Mutating a minibinder against a CGNR zinc finger domain-containing protein

The binder covered a surface made of strands near the target's N-terminus, a stretch of loop leading into a helix, and an arginine-rich helix near the C-terminus. The target was a CGNR zinc finger domain-containing protein from Micrococcales, and the binder was a 77-residue helical design that met it mainly through helix 1.

Target sequence: MAEQHWRTVEGLVLPQPVARHPALELVNTFSGWDGAHASDYLVSFDHLAVLAADVGLLPEHDVARLRRAASRQPEVAEAALDRARTVRAVVRAAVLDPGDAEAVGQLGVATQSAAPTVELVPGHPARWVVGGITAEHLDRPADAFAWAAADLVTRPEVASVRSCPGLGCGWVFLDPTGRRRWCSMRWCGNRAKVRAHAERRRTAERRR

Starting binder: QELTDEEKKLLESVKSAAQWEFDNLFVKLQTGEADFEEVKEARKELEKGMTPKNQELVILAFTEIGKEKFGEDVLEN

Modelled complex:
């Protein structure tokens, strides 16, 4: 069954994960990249931290610890959230154009604090985990997303990243087959079909 | 009565969903394909498992965003 554009995770509203890569799911916390209406799911540190666990970048128990630390340090948590929003925009620019020297350079700087803490963790598949400088380092979620994005932009599959052309959208996703146009047929695809149908009717009426 | 920090976070979170639902409705109104029941069903989905007070916050969020987008509460009918 088709779902809403969003889902509830631990009582928090987050976007549906349609991008097929964790770094791209961060980008998709914002709609309206084309400058139209803006909708932002990253409304608190808790949303950022829960997203990082939900997309598999951080262990859930570490996220629970970070959330408790954030509740004790609201100004630090807000700064960490603001940094994550900056990383979000840099990631979008870099994955859509890995030749953009400014975006790629900014992404590289964003990974510098992550690099000494990165561990390879066993699994199917094995995965990177960004440990943070301390167990309560509130920039750890943004660091994890930046690392995942840097990993993506160095891979050939980054060439398959597309942005959704839907009005007020701009979400990104992997499209290795080249057959995907929209963030989802259910949302932007359906809206485009409805608008195209209405336009054809108006054109036919004008020709009469 | 003032909202707790947790209630303020819930309200902001739900407003993100409401913004998308009403933006989607707005597009569908331009073509005569609008379905106000879709937005009501989305609101109901968010209310599942919530306390009555938190359900009131969901309703408040949808009312406020609806008024911002359309100038009135379009879900009362």
């Amino acid at each position: 069954m088709a779902e809403q554009h969003w889902r509830t995770v631990e009582g928090l509203v987050l976007p549906q994960p349609v991008a097929r890569h964790p770094a791209l799911e961060l980008v998709n916390t914002f709609s309206g990249w084309d400058g139209a209406h803006a909708s932002d799911y990253l409304v608190s540190f808790d949303h950022l931290a829960v997203l990082a666990a939900d997309v598999g970048l951080l262990p859930e128990h570490d996220v629970a610890r970070l959330r408790r630390a954030a509740s004790r340090q609201p100004e630090v948590a807000e700064a960490a959230l603001d940094r994550a929003r900056t990383v979000r925009a840099v990631v979008r620019a870099a994955v859509l154009d890995p030749g953009d020297a400014e975006a790629v350079g900014q992404l590289g700087v964003a990974t510098q604090s992550a690099a000494p803490t990165v561990e390879l963790v066993p699994g199917h598949p094995a995965r990177w985990v960004v440990g943070g400088i301390t167990a309560e380092h509130l920039d750890r979620p943004a660091d994890a997303f930046a690392w995942a994005a840097a990993d993506l932009v160095t891979r050939p599959e980054v060439a398959s990243v597309r942005s959704c052309p839907g009005l007020g959208c701009g979400w990104v996703f992997l499209d290795p087959t080249g057959r995907r146009r929209w963030c989802s047929m259910r949302w932007c695809g359906n809206r485009a079909k409805v608008r195209a149908h209405a336009e054809r009717r108006r054109t036919a009426e004008r020709r009469r | 009565q003032e909202l707790t920090d947790e209630e303020k976070k819930l309200l902001e979170s739900v407003k993100s969903a409401a913004q998308w639902e009403f933006d989607n409705l707005f597009v569908k109104l331009q073509t005569g394909e609008a379905d106000f029941e879709e937005v009501k069903e989305a609101r109901k989905e968010l209310e599942k498992g919530m306390t009555p007070k938190n359900q009131e916050l969901v309703i408040l969020a949808f009312t406020e965003i609806g008024k911002e987008k359309f100038g009135e509460d379009v879900l009362e009918n």

All structures, and every gain, loss or unchanged result described here, were computed estimates rather than measurements. Each step mutated the running best, which was initially the starting binder.

1. Predicted binding strength for the E12L+A42W variant was lower than for the running best. Leu12 in binder helix 1 lay against target Val43, as the glutamate had. In helix 2, Ala42 had only grazed target Gln4 and Trp6. The tryptophan rested on Gln4, but binder Glu45 lost its contact with Trp6. Crowding may have contributed, although the mutations were not separated. Both were dropped.

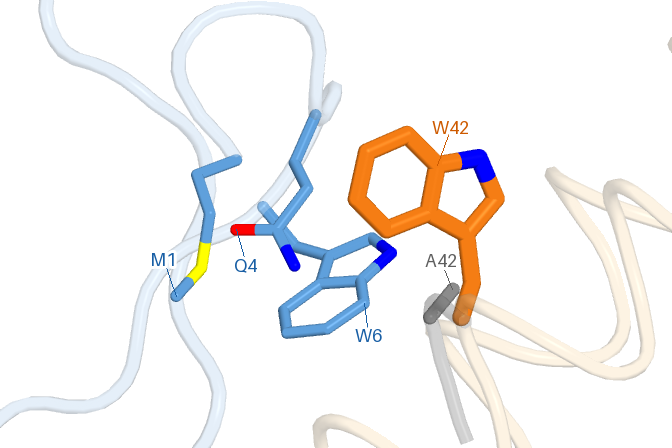
A42W beside target Met1, Gln4 and Trp6, with the old side chain in gray, the new one in orange and target residues in blue. Each close-up shows one of several predicted models, with close polar atoms joined by dashes; the discussion ignores those that don't recur across predictions.

2. With T31E, binding to the target was expected to be better. Binder Thr31, late in helix 1, had rested against target Val194, Arg195 and Ala198. Glutamate stayed against Arg195 and formed salt bridges with it and target Arg202, so complementary charge probably explained the gain. Binder Asn24 also acquired a hydrogen bond to target Arg191, and binder Val27 reached target His37 and Leu167. T31E was carried forward.

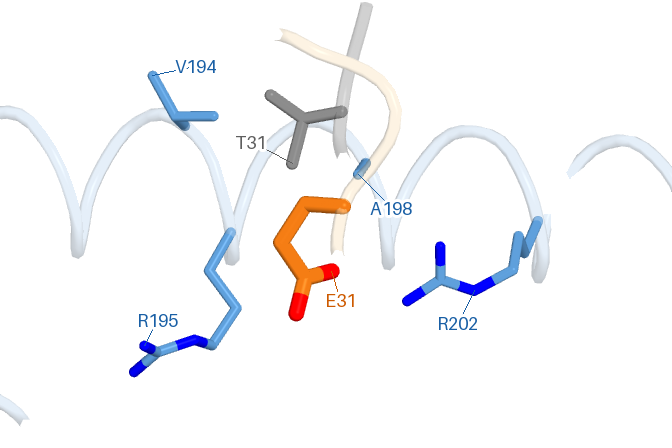
T31E with target Val194, Arg195, Ala198 and Arg202.

3. The Q19R+F26L variant was assessed next, and its modelled binding was stronger than that of the running best. In binder helix 1, Gln19 had leaned on target Ser39 and Phe26 on target His37. Arg19 only brushed Ser39, Leu26 made no lasting contact, and binder Val27 lost His37. These thinner contacts did not explain the improvement. Both mutations were kept.

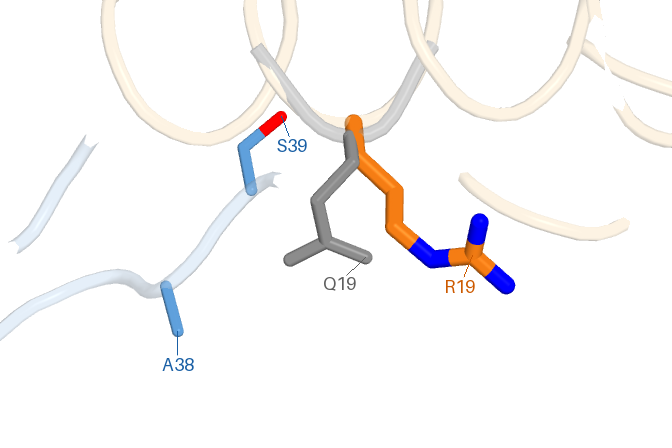
Q19R beside target Ala38 and Ser39.

4. Computed binding strength for S13Y+E31K fell below that of the running best. Ser13 in binder helix 1 had hydrogen-bonded to target His47 and the backbone of target Val13, while binder Glu31 had paired with target Arg202. The binder now sat differently, with Tyr13 against target Asn190 and Lys193, and Lys31 against target Val43, near the like charge of Arg85. Either added bulk or reversed charge could have disfavored the earlier arrangement. Neither mutation was kept.

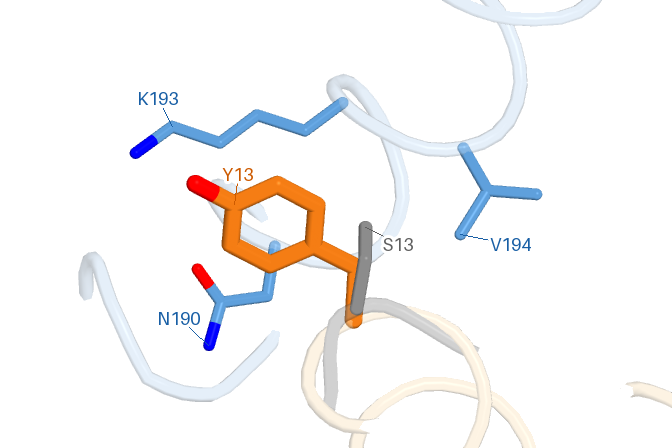
S13Y with target Asn190, Lys193 and Val194, the old binder superimposed on the new pose.

5. With L46F, binding was predicted to be far poorer. Leu46 in binder helix 2 had packed against target Trp6. Phenylalanine kept that contact and added target Val13. Elsewhere, binder Glu12 gained target Val43 and binder Lys28 lost target Arg191. The larger ring may have disturbed the binder's seating, but the contacts did not account for so large a loss. Leucine stayed.

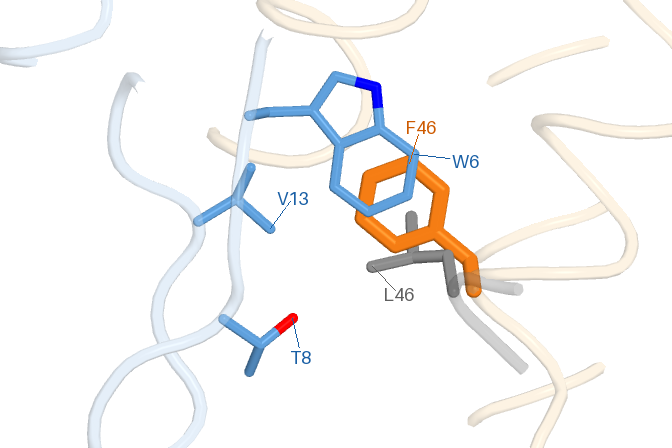
L46F with target Trp6, Thr8 and Val13.

6. This step assessed E31D+A42V, whose predicted binding was weaker than that of the running best. Binder Asp31 still lay against target Arg195, but its salt bridge went to that residue, whereas glutamate had reached Arg202. Binder Val42 met target Trp6 more fully than alanine had. Shorter reach at 31 or extra bulk at 42 might have been responsible. Both were discarded.

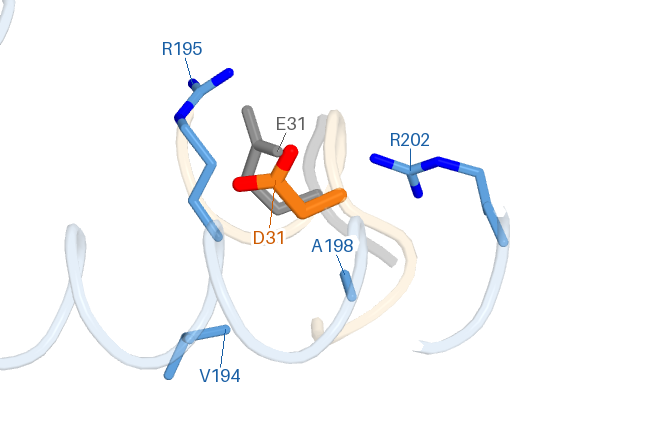
E31D with target Val194, Arg195, Ala198 and Arg202.

7. Modelled binding strength for S13Q+N24V was far lower than for the running best. Binder Ser13 had hydrogen-bonded to target Val13 and His47, and Asn24, further along helix 1, to target Arg191. The variant could not be placed reliably, so its contacts were unknown. Glutamine was plausibly too long, and valine's side chain cannot hydrogen-bond. The running best was unchanged.

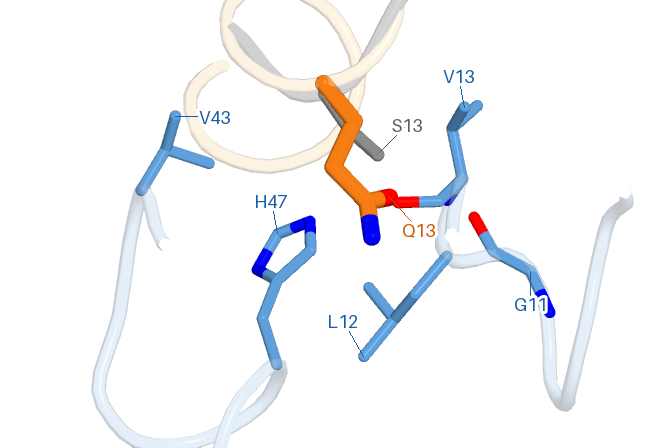
S13Q overlaid on the earlier design's pose, with target Gly11, Leu12, Val13, Val43 and His47.

8. With L10A+S16G, both in binder helix 1, binding was expected to be much poorer. Leu10 had only skimmed target Gly11, and alanine had no stable partner. Ser16 had packed against target Tyr41 and hydrogen-bonded to the Asp40 backbone, whereas glycine scarcely reached target Ser39 and Tyr41. Among other shifts, binder Lys9 lost its salt bridge to target Asp46. Glycine's missing side chain and weak helix preference offered a likely explanation. Neither mutation was retained.

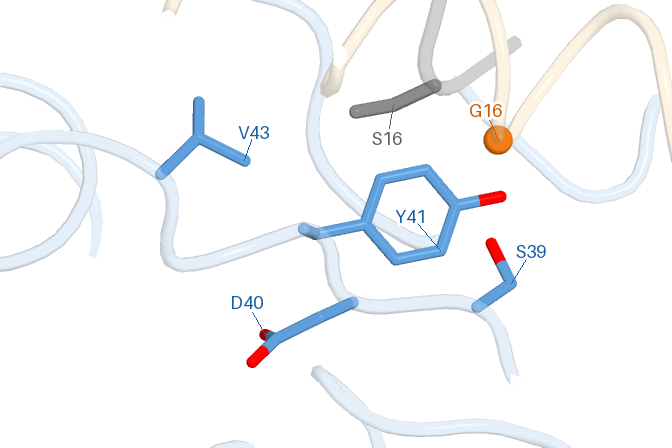
S16G with target Ser39, Asp40, Tyr41 and Val43.

9. S13A was assessed alone, and its computed binding was far weaker than that of the running best. No dependable bound arrangement emerged. Alanine removed only the hydroxyl of binder Ser13, which suggested that its hydrogen bonds to target His47 and the Val13 backbone anchored the helix, and that small size was not enough. Serine stayed.

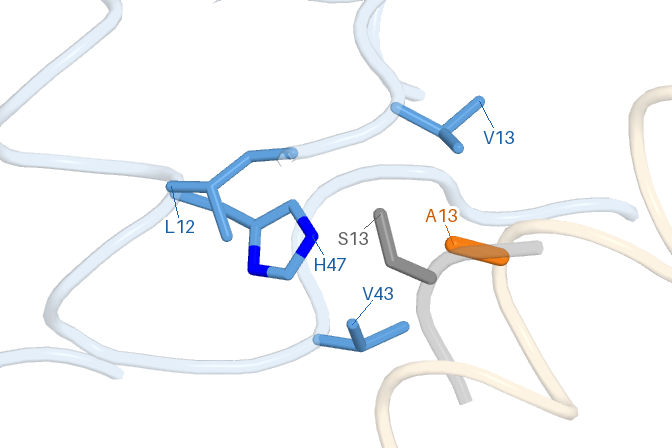
S13A with target Leu12, Val13, Val43 and His47.

10. Predicted binding strength for D23S+Q30E was higher than for the running best. In binder helix 1, Asp23 had simply rested on target His37, while serine also hydrogen-bonded to its backbone. Gln30 had grazed target Leu167, and Glu30 lightly touched both Leu167 and His37. Binder Val27 regained His37, and binder Glu31 added a salt bridge to target Arg191. The new hydrogen bond or these neighboring changes may have helped, but neither mutation was isolated. Both were carried forward.

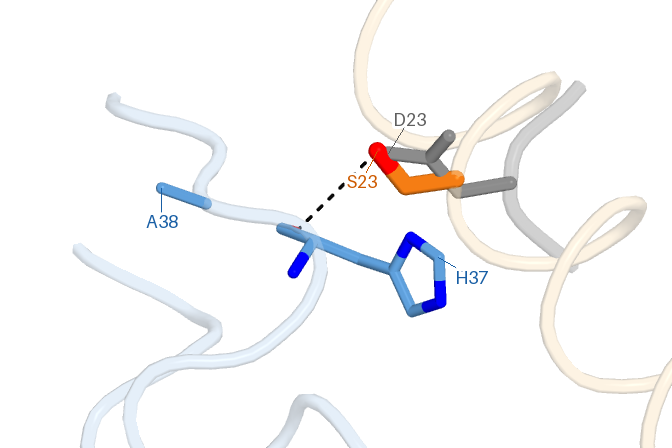
D23S beside target His37 and Ala38.

11. With S13D+S16M, binding was computed to be far poorer. Binder Ser13 had held its hydrogen bonds to target Val13 and His47, and binder Ser16 had sat against target Tyr41. The variant's placement was too uncertain to assign contacts. A charge at 13 or a long side chain at 16 may have prevented close approach. Both serines stayed.

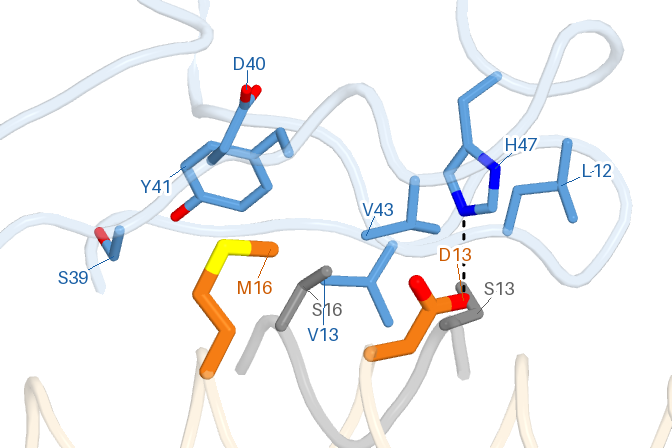
S13D+S16M with target Val13, Asp40, Tyr41, His47 and their neighbors.

12. The variant assessed here was E45Y+L46K, and its modelled binding was much weaker than that of the running best. In binder helix 2, Tyr45 kept glutamate's contacts with target Gln4 and Trp6. Lys46 lay against Trp6, as leucine had, and added a hydrogen bond to target Thr8. The contacts alone did not explain the drop, though partly burying lysine's charge could have been costly. Both were dropped.

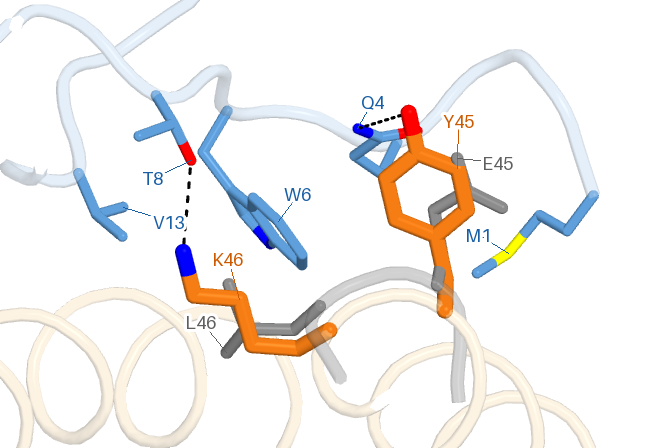
E45Y+L46K with target Met1, Gln4, Trp6, Thr8 and Val13.

13. Expected binding strength for V27E+E33L was far below that of the running best. Binder Val27 had nestled among target His37, Leu167 and Arg191, while Glu33, in the loop after helix 1, had brushed target Val194, Ala198 and Arg202. No reliable complex was obtained. Placing a charge against Leu167, or removing an acid near the basic helix, may have hurt. Neither mutation was kept.

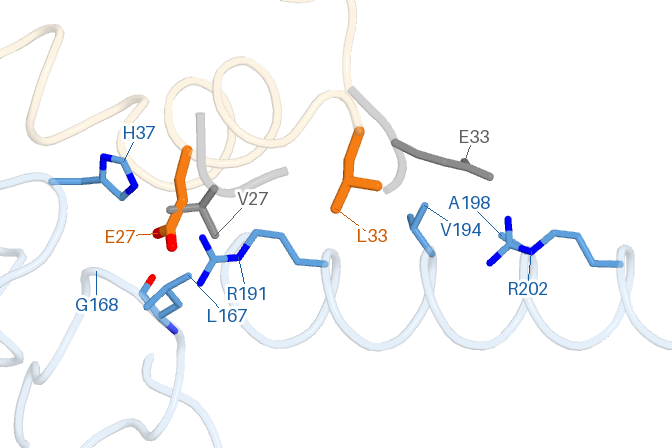
V27E+E33L overlaid on the earlier design's pose, with target residues including His37, Leu167, Arg191, Val194 and Arg202.

14. With D5P+K69L, binding was predicted to be better. Position 5, early in binder helix 1, had no persistent target contact as either aspartate or proline. Lys69 in helix 3 had grazed target Ala38, and leucine found no regular partner. Binder Lys9 regained packing against target Asp46. Direct contacts left the gain unexplained, although proline can stabilize the start of a helix. Both mutations joined the running best.

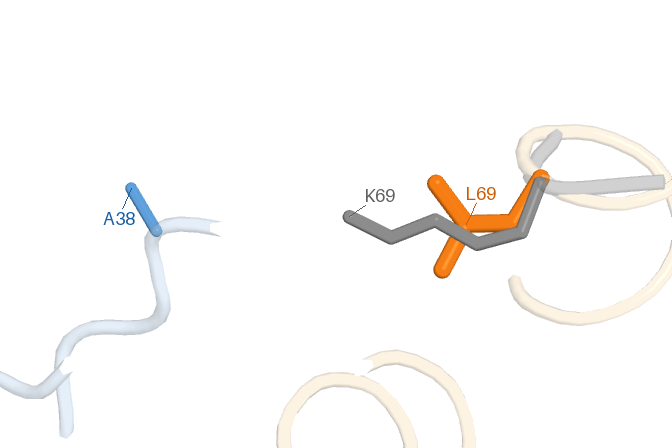
K69L near target Ala38.

15. L10A+V14N was assessed, and its predicted binding was on par with that of the running best. In binder helix 1, Ala10 lost leucine's faint contact with target Gly11, and Asn14 skimmed target Val13 as valine had. Binder Glu30 settled against target His37. Both mutated positions seemed peripheral, which pointed toward S16G as the cause in step 8 without proving it. The pair was not adopted.

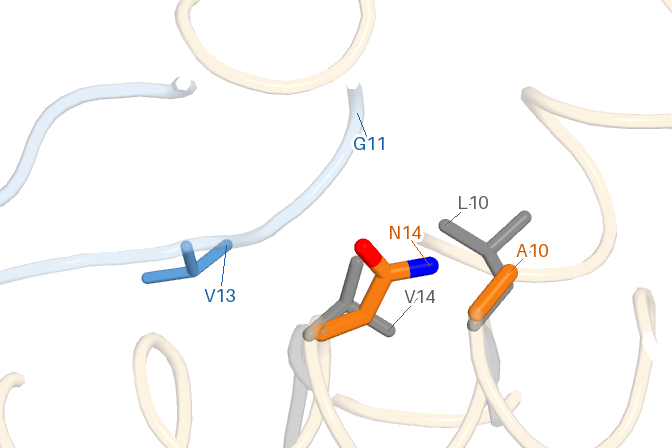
L10A+V14N with target Gly11 and Val13.

16. Computed binding strength for K9A+S23W was lower than for the running best. Lys9 in binder helix 1 had formed a salt bridge with target Asp46, despite the nearby positive charge of Arg67, whereas alanine merely brushed target His47. Binder Trp23 spread over target Ala36, His37, Leu167 and Gly168, trading serine's hydrogen bond to the His37 backbone for one to the Leu167 backbone. Binder Ala17, Arg19 and Leu26 lost packing. The missing salt bridge or the bulky ring could have been responsible. Both were discarded.

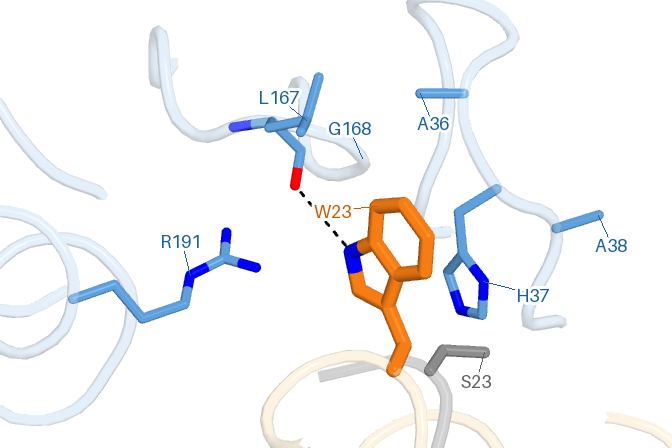
S23W with target Ala36, His37, Ala38, Leu167, Gly168 and Arg191.

The best design overall came from step 14 and carried D5P+Q19R+D23S+F26L+Q30E+T31E+K69L. Its predicted binding was far better than that of the starting binder, and its interface was modelled with confidence.

Final binder: QELTPEEKKLLESVKSAARWEFSNLLVKLEEGEADFEEVKEARKELEKGMTPKNQELVILAFTEIGKELFGEDVLEN

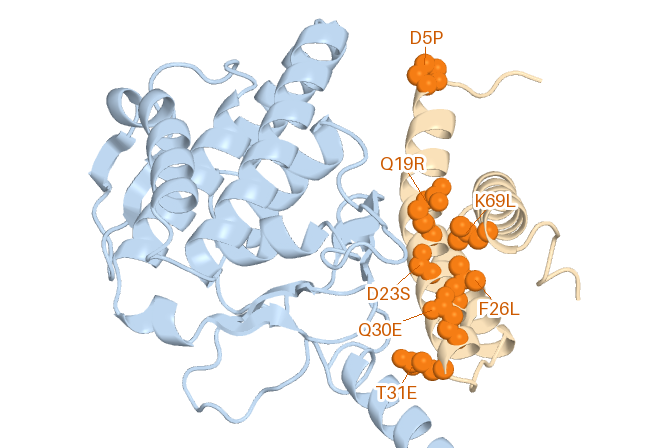
The whole final complex, with the target in pale blue, the binder in pale orange and side chains that differ from the start as orange spheres.

The predictions favored a long binder helix presenting small polar side chains where it approached the target backbone. Binder Ser13, bonded to target Val13 and His47, had the clearest support, since every variant replacing it fared worse. Binder Ser16 against target Tyr41 and binder Ser23 against target His37 fitted the same pattern, though only paired mutations tested them.

Complementary charge was also favored, above all binder Glu31 facing the target's arginine-rich helix. In the final model, binder Glu33 paired with target Arg201 and binder Lys9 with target Asp46. Moderately sized nonpolar side chains suited binder position 27, against target Leu167, and position 46, against target Trp6. Binder Ala17, Trp20 and Glu21 covered target His5, Trp6, Val13 and Trp187 but were never varied.

The predictions argued against removing the hydroxyl at binder position 13 or placing phenylalanine at 46. Less certainly, they disfavored glycine or methionine at 16, charge at 27 or 46, a shorter acid or a lysine at 31, and added bulk at 23 or 42. Extra contacts from a larger side chain were no guarantee of better predicted binding.